The target is a DUF721 domain-containing protein from Bacteroidia.

Target sequence: MRKRNTESIGEVLRQFFEENQFFKRKFAESRAVTGWSKLLGSMISSYTTNIYLRNGVLYVSLSSSVLRSELMMAKDKLIAKLNEHAGMPVVNDIVFR

Starting binder sequence: SAAAERARQAELRHIERVARITKQKAIDLYDGFTEGRDPEGPAAREERREFLAGIRDFEQVIERHKARVRARP

Computed backbone of the complex, before any changes:
């Protein structure tokens, strides 16, 4: 039985992104990238000069070598938190530059 | 009724606005993910093809939803 004529646009979009694996993944990847600043706060994100996700690897460029070293020590915890924020496992590794 | 038609048209405009914002966000995110890559490499071309197909699917879903709204009594 079809009962779709009363759906809201919000429900339609939610269903589309759950069913479209390419976009589901791309928006999850976006949430992982934007989650960098949300999880690390404004000070650390101000040292982030570039950030992007490619083939499961998050590339992070930092203008502070001390911060870079400190974040490298927390890599596994950061990956877990970023994936939790993303809603699916899209980050497999972080490469600090 | 006139009120029902005004409400239907307002809903259609809302759907179009949300769809436009959502599509632009996907485009902006896609452009950000291509940074630092050879835009003519095989991996970039495959991802572009998948992205464009996803945009077409999104547009089809939106048009079907708009049609359902138009068909409401």
């Amino acid at each position: 039985m079809r009962k779709r004529n009363t759906e809201s646009i919000g429900e339609v979009l939610r269903q589309f992104f759950e069913e479209n694996q390419f976009f589901k993944r791309k928006f999850a990847e976006s949430r992982a990238v934007t989650g960098w600043s949300k999880l690390l706060g404004s000070m650390i994100s101000s040292y982030t000069t570039n950030i992007y996700l490619r083939n499961g690897v998050l590339y992070v460029s930092l203008s502070s070598s001390v911060l870079r070293s400190e974040l490298m020590m927390a890599k596994d915890k950061l990956i877990a938190k970023l994936n939790e924020h993303a809603g699916m496992p899209v980050v497999n590794d972080i490469v600090f530059r | 009724s006139a009120a029902a038609e005004r409400a239907r048209q307002a809903e259609l405009r809302h759907i179009e606005r949300v769809a436009r914002i959502t599509k632009q966000k996907a485009i902006d995110l896609y452009d950000g993910f291509t940074e630092g890559r050879d835009p003519e490499g095989p991996a970039a071309r495959e991802e572009r093809r998948e992205f464009l197909a996803g945009i077409r699917d999104f547009e089809q879903v939106i048009e079907r939803h708009k049609a359902r709204v138009r068909a409401r009594p």

All structures and outcomes described here are computed, and none has been checked by experiment.

## Step 1: position 50

The binder receives glutamine in place of Glu50, a second-helix residue that rests against target Phe22. The variant scores level with the starting design, which remains the baseline. Glutamine keeps the Phe22 contact, suggesting that the negative charge matters little here.

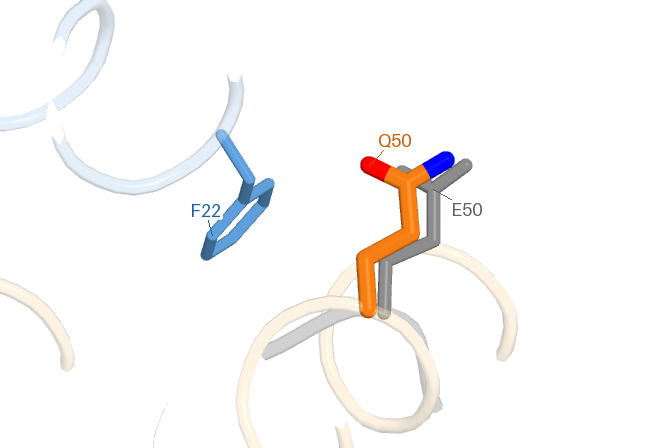
Glutamine in place of Glu50 beside target Phe22, with the old side chain in gray, the new one in orange and the target in blue. Dashes in these pictures mark polar contacts in a single prediction; a bond that most other predictions lack is treated as absent in the text.

## Step 2: position 61

Tryptophan is tried in place of Val61, which lies against target Phe16 from the binder's second helix. The change is expected to reduce affinity and is dropped. No reliable binding arrangement emerges, perhaps because the rigid double ring cannot fit where valine sat.

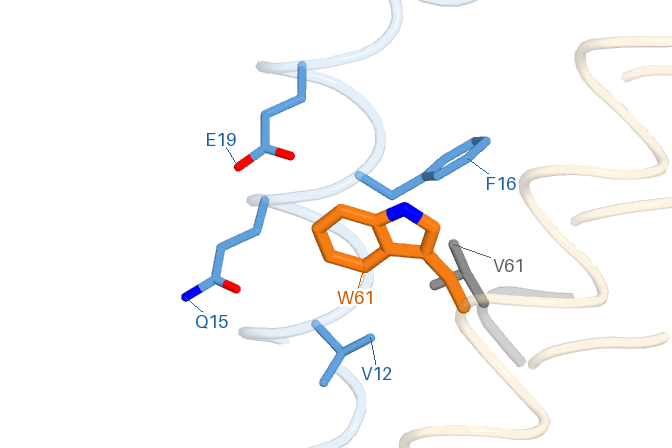
Tryptophan in place of Val61, with target Val12, Gln15, Phe16 and Glu19.

## Step 3: position 61

The same contact with target Phe16 is probed with phenylalanine in place of Val61. This variant scores below the baseline, so valine stays. The binder's placement is again uncertain, and the site seems poorly suited to aromatic rings.

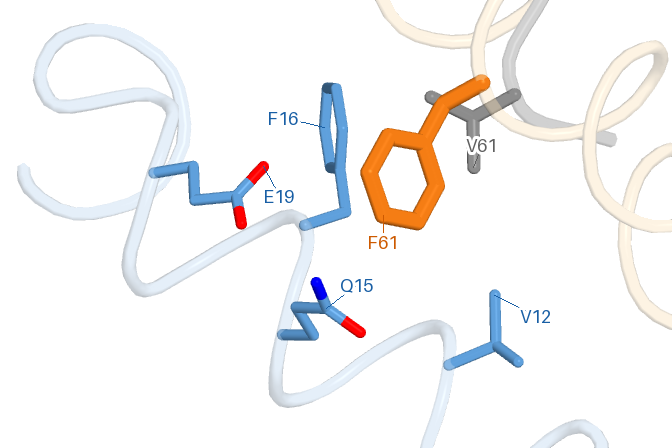
Phenylalanine in place of Val61, with target Val12, Gln15, Phe16 and Glu19.

## Step 4: position 41

Glutamate goes in place of Gly41, a binder loop residue with no consistent target contact. The change is expected to enhance affinity greatly, and the variant becomes the baseline. Glu41 makes no lasting contact either, but binder Thr22, Phe33 and Asp57 now meet target Leu13, Ser30 and Phe16, respectively. Direct contacts at position 41 cannot explain the gain; replacing a flexible glycine may steady the loop and help seat the helices.

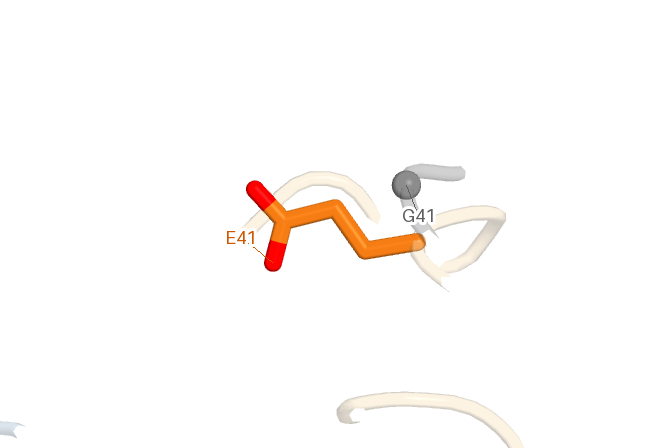
Glutamate in place of Gly41, with no target residue near enough to be drawn.

## Step 5: position 51

The binder's second helix takes valine in place of Phe51, whose ring sits against target Phe22 and Phe23. The result scores far below the baseline and is discarded. No dependable complex is predicted, probably because valine is too short to fill the space beside both target rings.

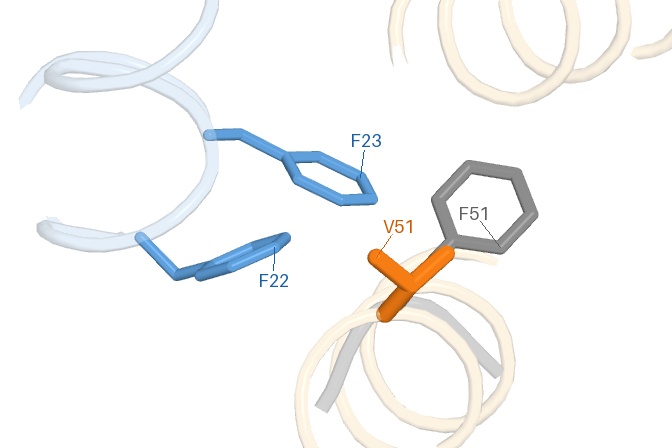
Valine in place of Phe51, with target Phe22 and Phe23.

## Step 6: position 37

Valine is introduced in place of Arg37, a binder loop residue that leans on target Arg54 despite their shared positive charge. Predicted affinity is about the same, and arginine is retained. Valine only grazes Arg54, so relief from repulsion may be offset by lost packing.

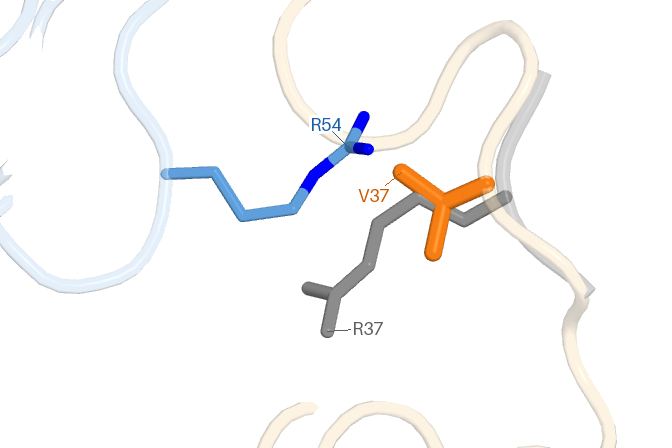
Valine in place of Arg37, with target Arg54.

## Step 7: positions 54 and 72

This step combines arginine in place of Gly54 with lysine in place of Arg72. Binder Gly54, in the second helix, only brushes target Phe16, Asn20 and Phe23, while Arg72, near the chain's end, rests on target Thr6. Together the changes are expected to reduce affinity, and neither is kept.

The new arginine lies against target Phe22 and Phe23, and Lys72 scarcely reaches Thr6. The target's own Arg54 gains a salt bridge with binder Glu41 but loses its packing with binder Arg37. A charge beside aromatic rings or the weaker Thr6 contact could be responsible; the pairing cannot separate them.

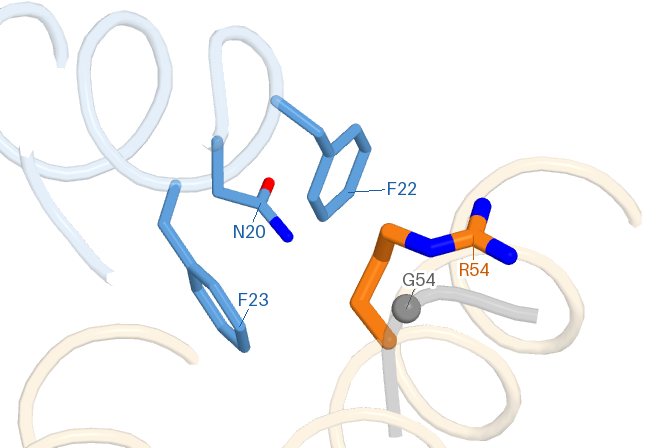
Arginine in place of Gly54, with target Asn20, Phe22 and Phe23.

## Step 8: position 15

Phenylalanine is tested in place of Ile15, which meets target Ile9 from the binder's first helix. A large reduction in affinity is expected, and isoleucine stays. The variant cannot be placed on the target with confidence, suggesting that a broad ring disrupts a close aliphatic fit.

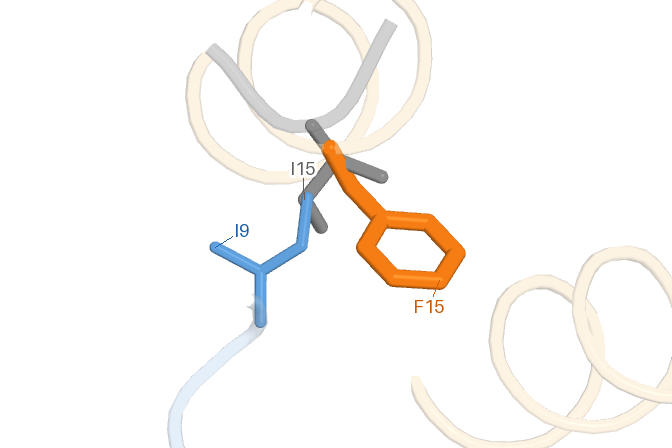
Phenylalanine in place of Ile15, with target Ile9.

## Step 9: position 26

The first helix receives leucine in place of Ala26, which makes only marginal contact with target Phe23 and Phe27. The variant scores above the baseline and replaces it. Leu26 nestles against target Phe17, Phe23 and Phe27, probably filling hydrophobic space that alanine left open. Binder Phe33 also shifts from target Glu29 and Ser30 to Phe22 and Lys26, and binder Thr22 loses target Leu13.

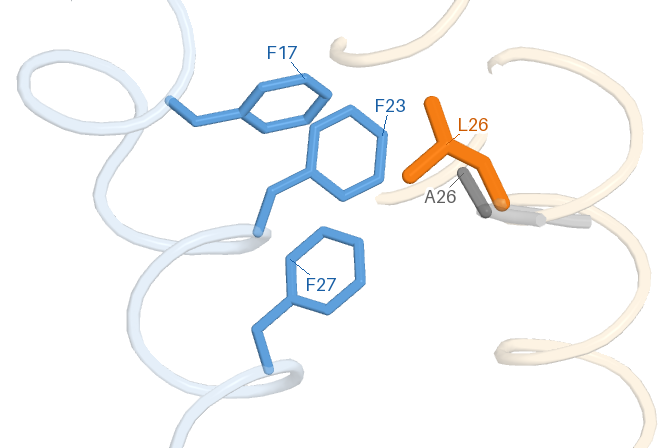
Leucine in place of Ala26, with target Phe17, Phe23 and Phe27.

## Step 10: position 11

Glutamine stands in place of Glu11, a first-helix residue with no persistent target contact. Affinity is expected to be essentially unchanged, and the baseline holds. Gln11 also stays clear of the target, consistent with a position outside the interface.

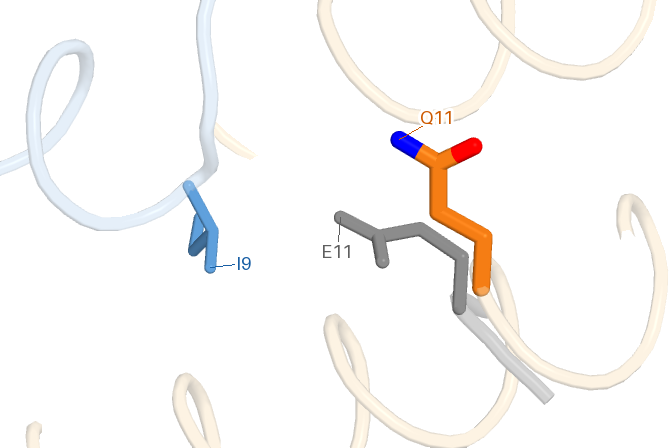
Glutamine in place of Glu11, with target Ile9.

## Step 11: position 68

Lysine is tried in place of Arg68, which skims target Glu7 and Val12 from the binder's second helix. The two designs score alike, so the change is not adopted. Lys68 just reaches target Thr6, and binder His65 gains a hydrogen bond to the backbone of target Glu7. These peripheral adjustments appear to count for little.

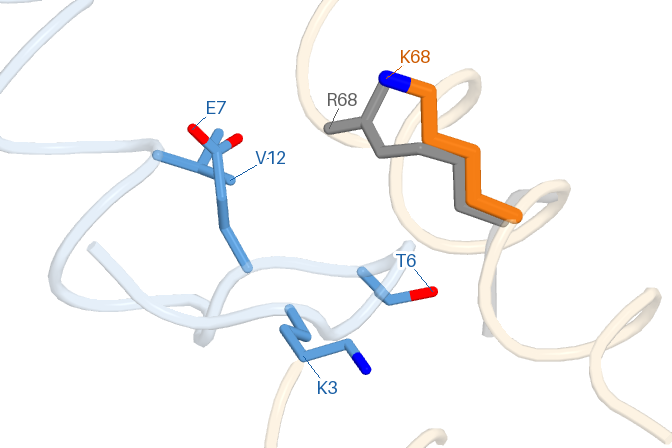
Lysine in place of Arg68, with target Lys3, Thr6, Glu7 and Val12.

## Step 12: position 50

The binder takes serine in place of Glu50, which still rests on target Phe22. No appreciable shift in affinity is expected, and glutamate stays. Even serine maintains the contact, so neither length nor charge seems important here.

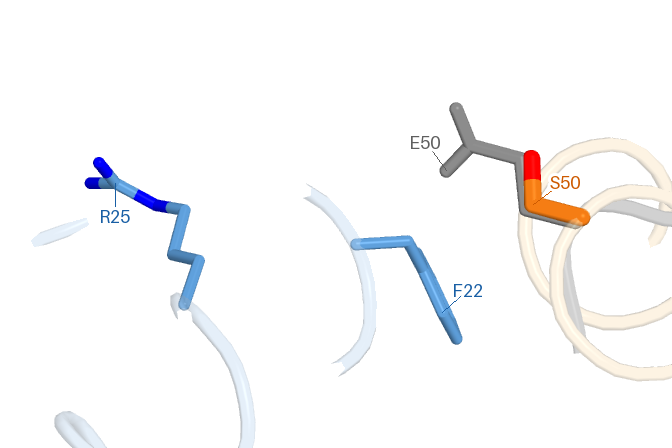
Serine in place of Glu50, with target Phe22 and Arg25.

## Step 13: position 51

Valine in place of Phe51 is now tested on the baseline carrying Leu26, where the ring still contacts target Phe22 and Phe23. It scores below that baseline and is set aside. This time a complex is predicted, with Val51 reaching only Phe22; binder Ile55 also loses target Phe23, and binder Asp57 loses target Phe16. The smaller side chain apparently leaves Phe23 poorly covered, although Leu26 may soften the loss relative to step 5.

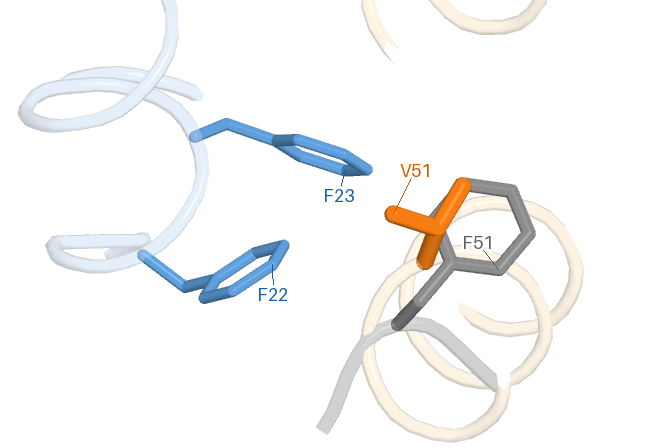
Valine in place of Phe51, with target Phe22 and Phe23.

## Step 14: position 61

Methionine goes in place of Val61, the binder residue lying on target Phe16. The variant scores on a par with the baseline and is not carried forward. Met61 touches both Val12 and Phe16 of the target. Its flexible chain may adapt where aromatic rings could not, though those were tested on an earlier baseline.

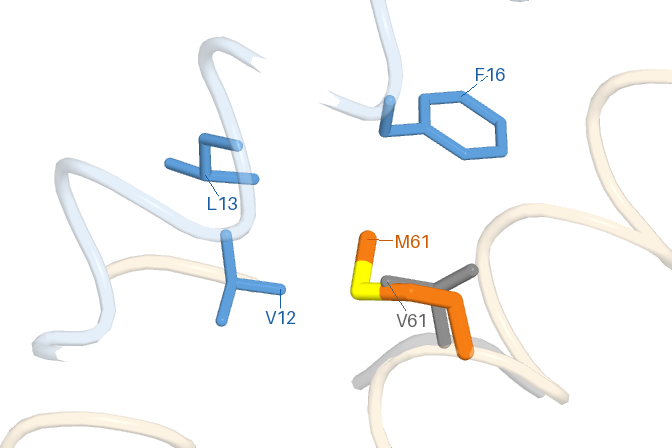
Methionine in place of Val61, with target Val12, Leu13 and Phe16.

## Step 15: positions 33 and 54

The binder receives leucine in place of Phe33 and asparagine in place of Gly54. Phe33, in the first helix, contacts target Phe22 and Lys26, whereas Gly54 lightly touches target Phe16, Asn20 and Phe23. The pair is expected to enhance affinity, and both changes enter the baseline.

Leu33 fits against target Lys26, Glu29 and Ser30, and backbone hydrogen bonds link both it and binder Glu35 to target Arg54. Asn54 hydrogen-bonds to target Asn20 and rests on Phe22 and Phe23. Binder His65 bonds to the backbone of target Glu7, while binder Asp57 loses target Phe16 and binder Glu47 approaches the similarly charged target Glu29. Added hydrogen bonds and closer packing plausibly outweigh these costs, but neither change can be credited alone.

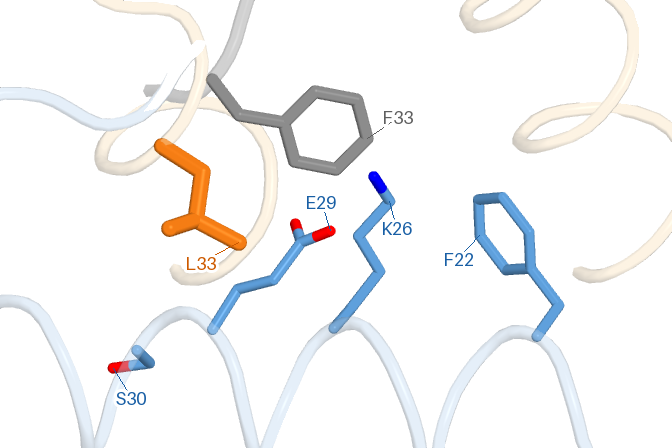
Leucine in place of Phe33, with target Phe22, Lys26, Glu29 and Ser30.

## Step 16: positions 26 and 54

Aspartate in place of Leu26 is paired with tryptophan in place of Asn54. Leu26 sits among target Phe17, Phe23 and Phe27, and Asn54 bonds to target Asn20 while touching Phe22 and Phe23. The variant scores far below the baseline and is dropped. No trustworthy arrangement is obtained. Burying a carboxylate among phenylalanines is likely costly, and tryptophan may crowd its site; either could account for the result.

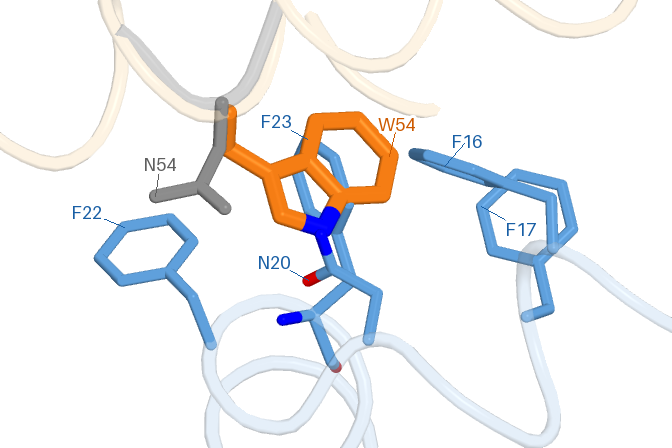
Tryptophan in place of Asn54, overlaid on the earlier design's pose, with target Phe16, Phe17, Asn20, Phe22 and Phe23.

## Step 17: positions 50 and 54

Glutamine in place of Glu50 accompanies serine in place of Asn54. Both original residues touch target Phe22, and Asn54 also meets Phe23 and bonds to Asn20. Expected affinity is comparable, leaving the baseline as it is. Both replacements keep their aromatic contacts, but Ser54 lacks the Asn20 bond. Binder Tyr30 and Glu47 gain target Phe22, and binder Asp57 regains target Phe16. The hydrogen bond therefore seems dispensable, or is compensated by this packing.

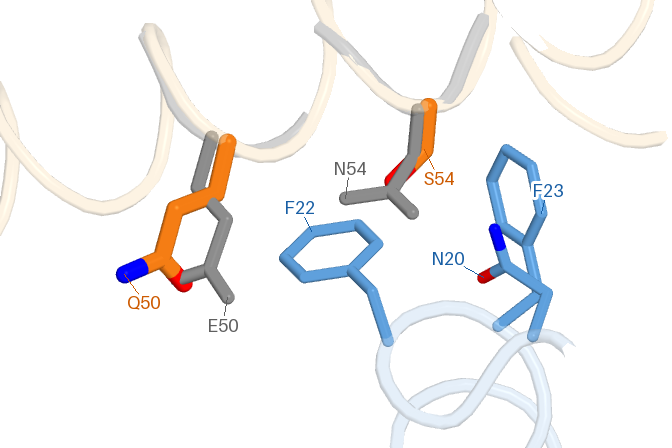
Serine in place of Asn54 and glutamine in place of Glu50, with target Asn20, Phe22 and Phe23.

## Step 18: position 14

The first helix takes asparagine in place of His14, which only grazes target Ile9. The variant scores about even with the baseline, and histidine stays. Asn14 is similarly marginal, and binder His65 loses its bond to the backbone of target Glu7, suggesting that neither interaction contributes much.

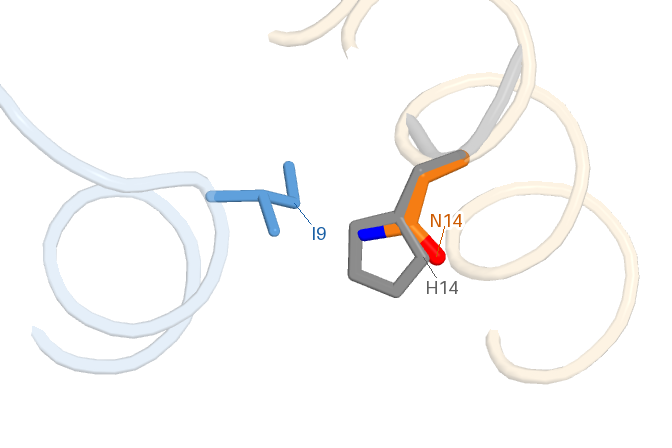
Asparagine in place of His14, with target Ile9.

## Step 19: position 68

Serine is tested in place of Arg68, which now brushes target Asn5, Glu7 and Val12. The change is expected to leave affinity much as it is and is not retained. Ser68 just touches Asn5, while binder Arg72 gains a hydrogen bond to the backbone of target Glu7. Position 68 appears to need neither a long side chain nor a positive charge.

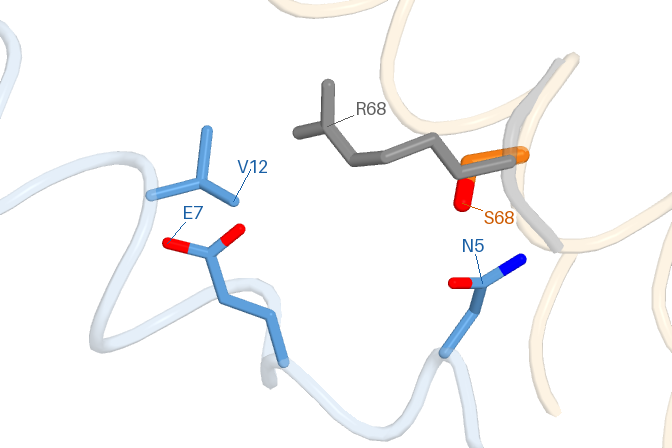
Serine in place of Arg68, with target Asn5, Glu7 and Val12.

## The resulting design

The best design is the baseline from step 15, carrying Leu26, Leu33, Glu41 and Asn54. It scores far above the starting binder, and its interface is predicted with confidence.

Final binder sequence: SAAAERARQAELRHIERVARITKQKLIDLYDGLTEGRDPEEPAAREERREFLANIRDFEQVIERHKARVRARP

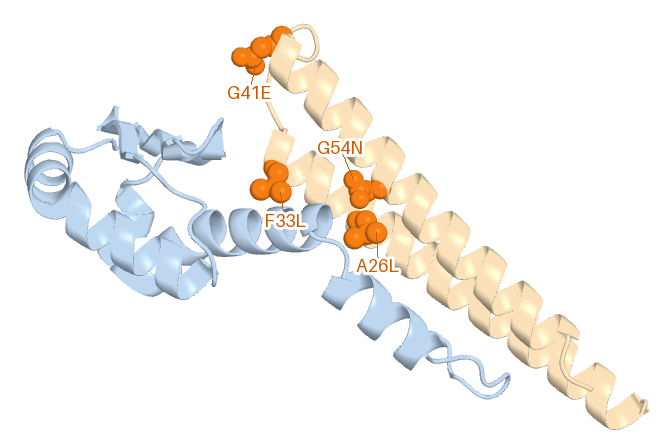
The final complex, with the target in pale blue, the binder in pale orange and side chains that differ from the start as orange spheres.

## What the predictions favor

The predictions favor well-fitted hydrophobic side chains along the target's phenylalanine-rich helical surface. Binder position 26 prefers leucine to alanine against target Phe17, Phe23 and Phe27, and position 51 prefers phenylalanine to valine against Phe22 and Phe23. Aliphatic residues suit the other end: Ile15 at target Ile9, and valine or methionine at position 61 beside target Phe16. Binder Val18, Thr22, Leu29, Ile55 and Phe58 complete this modelled surface but were not varied.

Around that core, the predictions favor glutamate over glycine at loop position 41, and Leu33 together with a small, neutral polar residue at position 54. Positions 11, 14, 37, 50 and 68 tolerate the changes tried without a predicted gain. Aromatic rings at 15 or 61 and a small side chain at 51 are best avoided. A charge at 26, or arginine or tryptophan at 54, also warrants caution, although each was tested only alongside another change.